The target is the DMP19 C-terminal domain-containing DNA mimic protein from Leptospira adleri.

Target sequence: MNFDSDFIGGYMIKTISGYFRRIVYKLFDFSDFTKEKNRQVSFIIDDSFIDNVENGSFEIIEPLWWAINVYEGEEEYIEDLKGFSNEQKFLFAIHRYSAEVNNGGHDQFFFNSSGIVAEDALEGFRKIGLDENYNILKESMDRLGGKPFKDRDKRTIQLEESKALFDDLDDLFYKTDLEEKLRDFIIMNRNQFYFIGTFDAPSY

Starting minibinder sequence: SELQRKQDEYLEKLVKFLVRSARRERIDVEQALHLRRKGQALGFTEADFREIADIAFALVEDPGAGARAYEEFRRRLRAR

All structures and binding effects described here are computed predictions, not measurements.

What verdict describes the predicted effect on binding of V15→A in the starting binder? Decline. In helix 1, V15 rests against the target's F3, whereas alanine only grazes the target's F7. The smaller side chain probably covers this aromatic patch less well, though contacts also shift elsewhere, with the binder's R24 switching its salt bridge from the target's E160 to D107. The starting sequence remains the working design, against which the next step is judged.

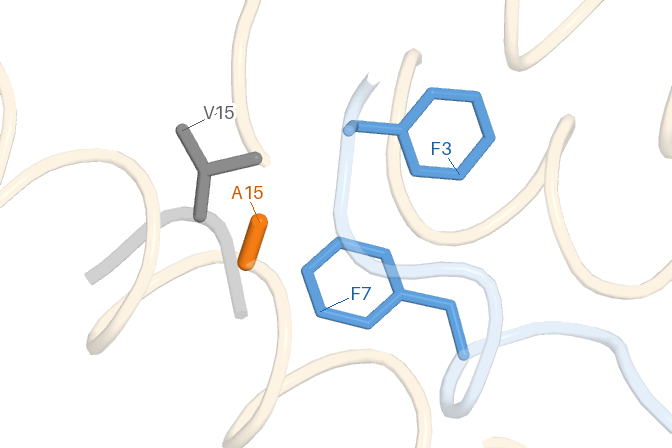
V15→A beside the target's F3 and F7, with the old side chain gray, the new one orange and target residues blue. Here and below, any dashes link polar atoms that lie close in one sampled model; the description keeps to bonds found in a majority of the models.

What does E30→D do to binding? It is predicted to strengthen it. Both acids, early in the binder's helix 2, lie against the target's Y71. The shorter aspartate also sits near the target's E100, a like charge that would ordinarily be unfavorable, so the contacts do not explain the gain. D30 enters the working design.

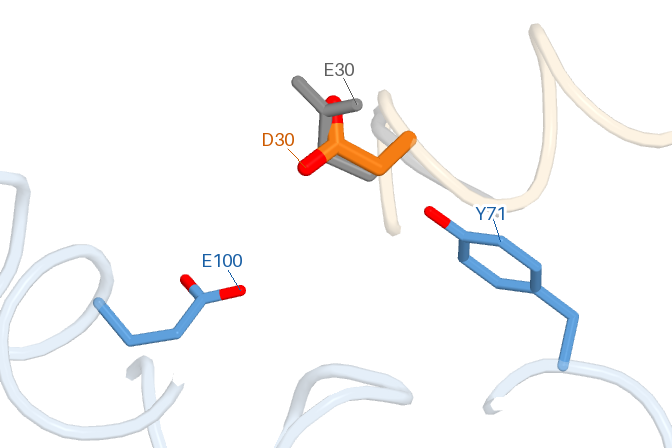
E30→D with the target's Y71 and E100.

Is Q31→V bad news for binding? Yes, predicted binding suffers badly. The binder's Q31, in helix 2, touches the target's Y71 and hydrogen-bonds to that residue's backbone and to the target's S113. Valine keeps only the Y71 contact, and the binder's D28 also loses a hydrogen bond to S113. A short, β-branched side chain may reach too little of this site and sit poorly in the helix. Q31 stays.

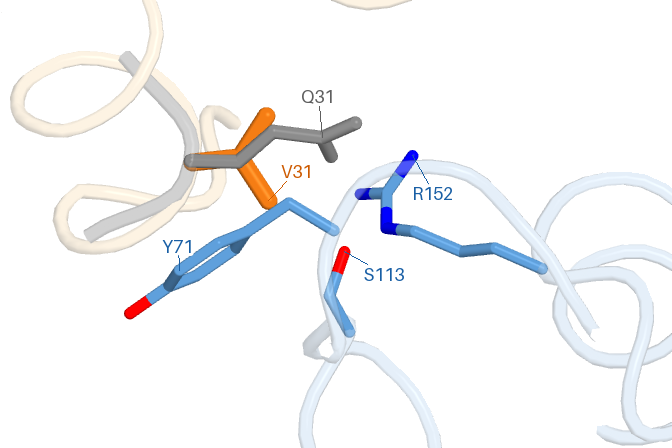
Q31→V among the target's Y71, S113 and R152.

In brief, how does binding respond to E25→S with H34→Q? With a steep predicted decline. In the loop after helix 1, the binder's E25 hydrogen-bonds to the target's S17 and lies against its F20; serine instead bonds to the target's K14. In helix 2, the binder's H34 touches the target's Y71 and hydrogen-bonds to its E72, while glutamine finds no lasting partner. Either loss could be responsible, and neither mutation is kept.

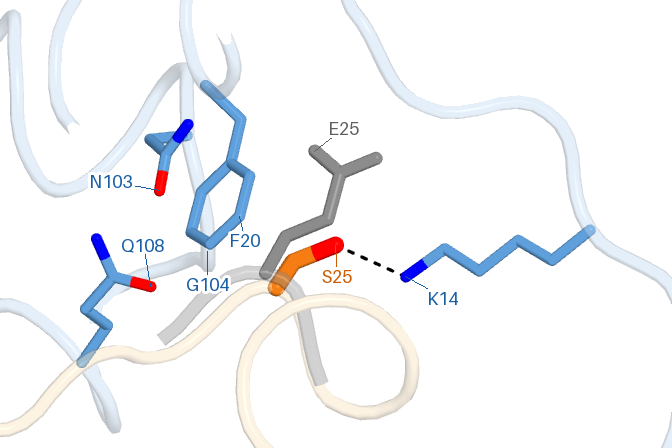
E25→S, with the old binder laid onto the new pose, near the target's K14, F20, N103, G104 and Q108.

What consequence does I27→F with A53→L have for binding? It is expected to become much weaker. The binder's loop residue I27 nestles against the target's F20 and L27, and phenylalanine adds V24. In helix 3, A53 touches the target's Y25, and leucine extends to V24 and F28. Both enlarged side chains now press on V24, so crowding is plausible, but their effects cannot be separated. The working design is unchanged.

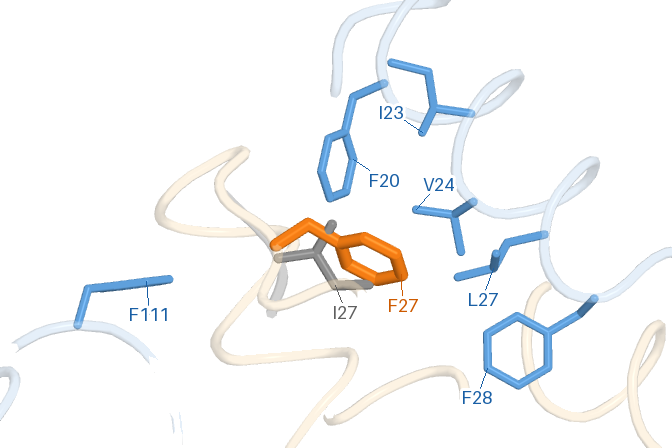
I27→F with the target's F20, I23, V24, L27, F28 and F111.

Does R23→E with Q40→E hurt binding? No, predicted binding rises. In helix 1, the binder's R23 leans on the target's Y11 and uses its backbone to hydrogen-bond to the target's K14; glutamate only brushes K14. Position 40, in helix 2, touches the target's F30 before and after. An acid near a lysine may help, but the contacts offer no clear explanation, and neither mutation can be credited alone. Both are carried forward.

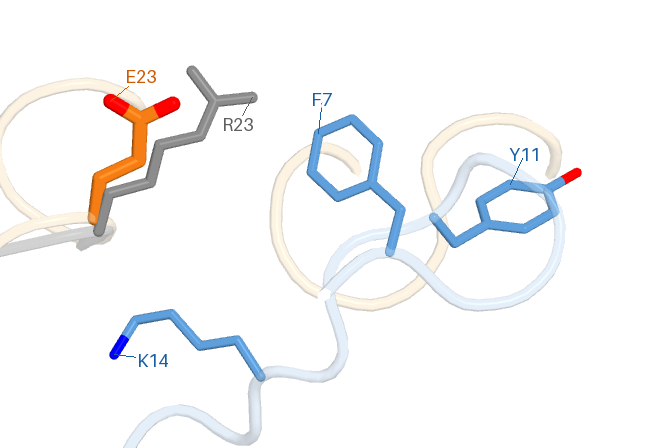
R23→E near the target's F7, Y11 and K14.

Which word sums up the predicted effect of Q31→L with A53→I? Improvement. At binder position 31, leucine gives up glutamine's hydrogen bonds but lies against the target's Y71 and R152. Those bonds are therefore dispensable in this combination, and valine's trouble may have been its reach or shape. At position 53, isoleucine extends alanine's contact with the target's Y25 to V24 and F28, a good chemical match for this hydrophobic surface. The gain belongs to the pair, and both join the working design.

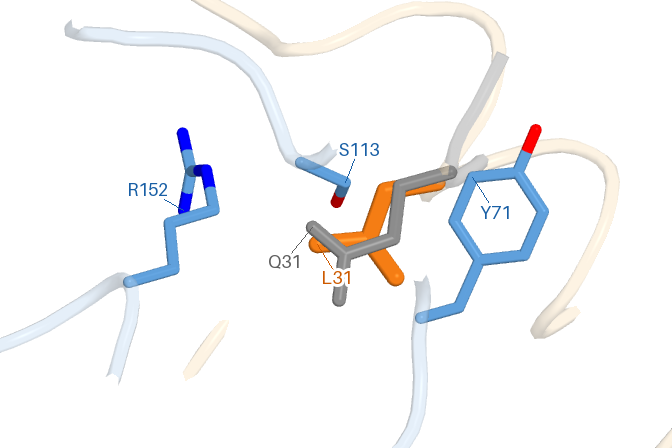
Q31→L among the target's Y71, S113 and R152.

What happens to binding with D28→N? It becomes far weaker in the model. The binder's D28, in the loop before helix 2, touches the target's N112, hydrogen-bonds to both the backbone and side chain of S113, and forms a salt bridge with R152. Asparagine still reaches N112 and the S113 side chain but loses the backbone bond and the salt bridge. Since the two residues are similar in size, the carboxylate itself appears to matter. D28 is retained.

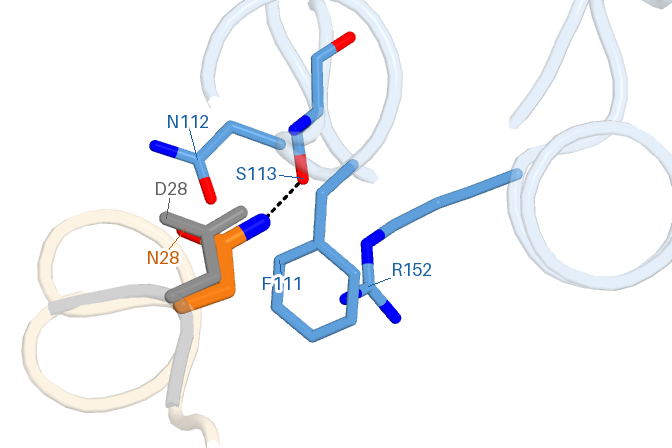
D28→N with the target's F111, N112, S113 and R152.

Is E46→K with F49→L a setback? No, predicted binding is about the same. Both sit in the binder's helix 3. Lysine removes E46's like-charge encounter with the target's D29 but also its hydrogen bond to the backbone of the target's F30. Leucine keeps F49's contact with F30 but no longer reaches the target's F28. The effects may cancel, or each may be small. Neither mutation is adopted.

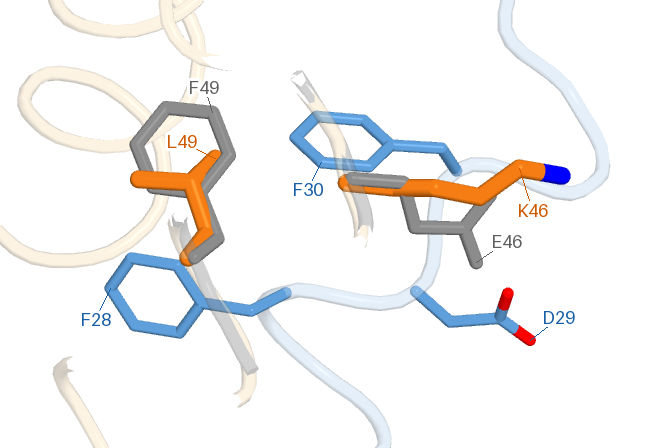
E46→K and F49→L beside the target's F28, D29 and F30.

How is the predicted consequence of I53→F best summarized? A sharp decline. Phenylalanine meets the same target residues as isoleucine, V24, Y25 and F28, while the binder's E46 loses its hydrogen bond to the backbone of the target's F30. The rigid ring may be too bulky for this space, nudging helix 3 out of position. I53 stays.

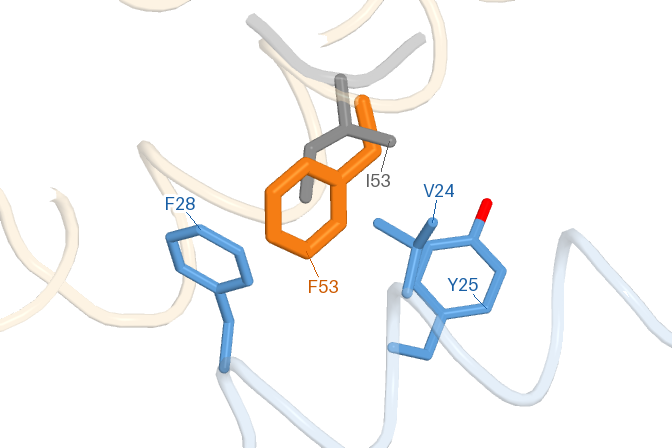
I53→F against the target's V24, Y25 and F28.

What effect does R20→N with V29→T have on binding? Essentially none is predicted. In helix 1, the binder's R20 forms a salt bridge with the target's D153, which asparagine scarcely reaches. The binder's K16 takes up a salt bridge with D153, perhaps compensating. In helix 2, threonine resembles valine in shape and preserves its contact with the target's L27. The pair is set aside.

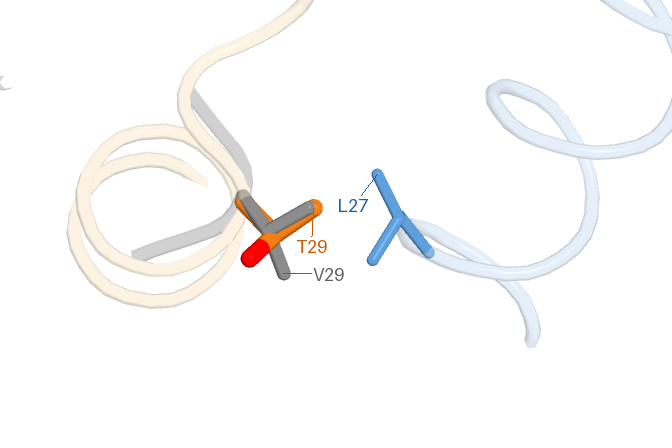
V29→T next to the target's L27.

Does binding suffer with R20→M? No, the prediction is roughly neutral. Methionine still lies against the target's D153 but cannot form arginine's salt bridge, and the binder's K16 again supplies one. This suggests that position 20 need not carry the charge while a nearby lysine can. The working design keeps R20.

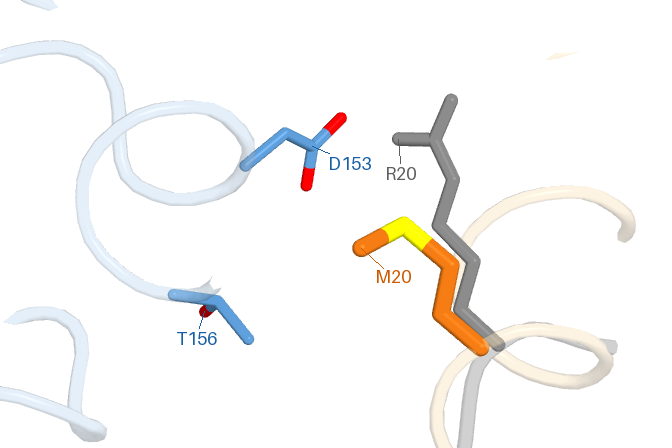
R20→M near the target's D153 and T156.

What change in binding is predicted for E23→R with E40→A? Negligible. The restored arginine keeps the binder's backbone hydrogen bond to the target's K14, touches its Y11 and hydrogen-bonds to the backbone of its F7. Alanine at position 40 still meets the target's F30. Extra contacts bring no net gain here, and the two acids are evidently not indispensable. E23 and E40 nevertheless remain.

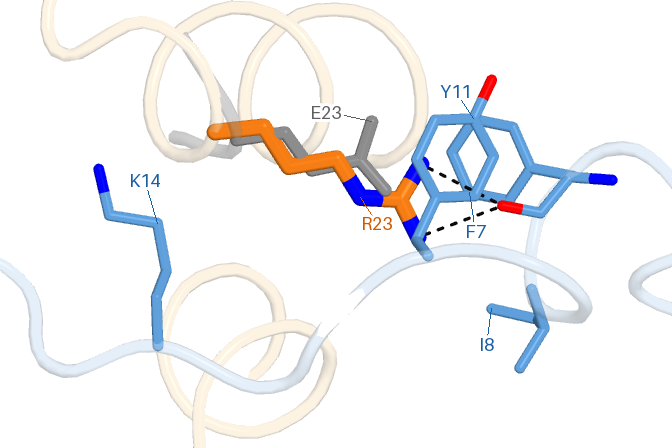
E23→R with the target's F7, I8, Y11 and K14.

What does D30→P mean for binding? It is expected to stay about level. Proline keeps the contact with the target's Y71 and removes the like charge near its E100. Proline is often tolerated in the first turn of a helix, which may apply here. Small contact losses elsewhere could offset any relief from repulsion. D30 is kept.

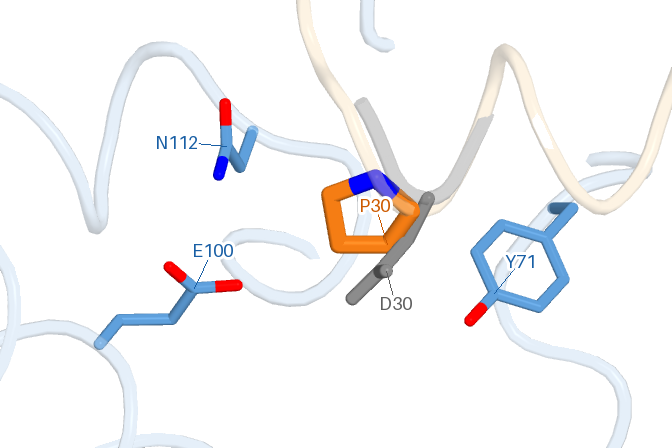
D30→P near the target's Y71, E100 and N112.

Is I27→T with F49→D bad news? Yes, predicted binding falls. Threonine in the binder's loop still touches the target's F20 but loses its L27. Aspartate in helix 3 still touches the target's F28 but loses its F30. Both put smaller, polar side chains against hydrophobic surface, a likely cost, though their shares are unknown. Neither is carried forward.

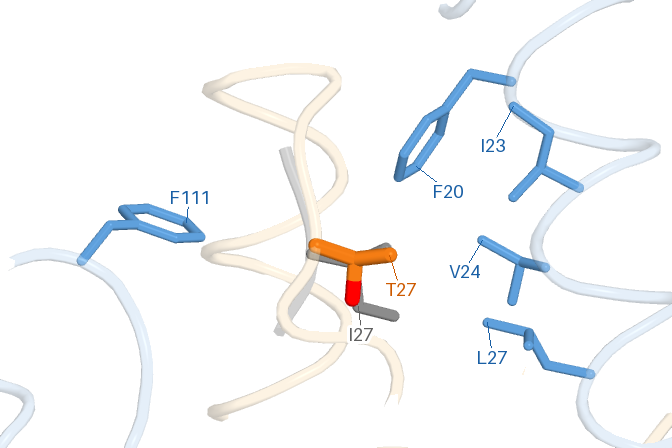
I27→T with the target's F20, I23, V24, L27 and F111.

The best design overall carries R23→E, E30→D, Q31→L, Q40→E and A53→I. It is predicted to bind far better than the starting binder, with a confidently modelled interface.

Final sequence: SELQRKQDEYLEKLVKFLVRSAERERIDVDLALHLRRKGEALGFTEADFREIIDIAFALVEDPGAGARAYEEFRRRLRAR

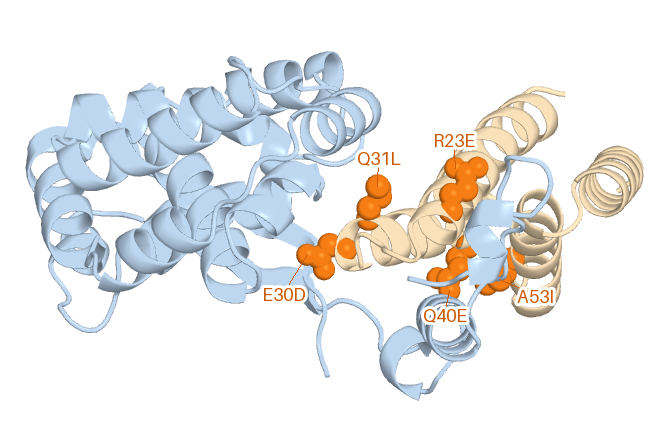
The final complex, with the target pale blue, the binder pale orange and side chains that differ from the start shown as orange spheres.

The predictions favor a binder that covers the target's hydrophobic stretch of F20, V24, Y25, L27, F28 and F30 with well-fitted nonpolar side chains. The binder's I27, F49 and I53 do this, along with the untested F57. Isoleucine suits position 53, where phenylalanine is strongly disfavored. Polar replacements at 27 and 49 together also fare worse, as does the bulkier pairing of phenylalanine at 27 with leucine at 53.

On the polar side, the models favor aspartate at binder position 28, facing the target's S113 and R152, and even its neutral amide is costly. E25 and H34 are best preserved, although they were only changed together. Beside the target's Y71, the predictions prefer aspartate or proline at 30 and leucine at 31, the latter tested alongside I53; valine at 31 is one to avoid. Valine also fares better than alanine at 15. Binder positions 20, 23, 29, 40 and 46 appear more forgiving, mostly on the evidence of paired mutations.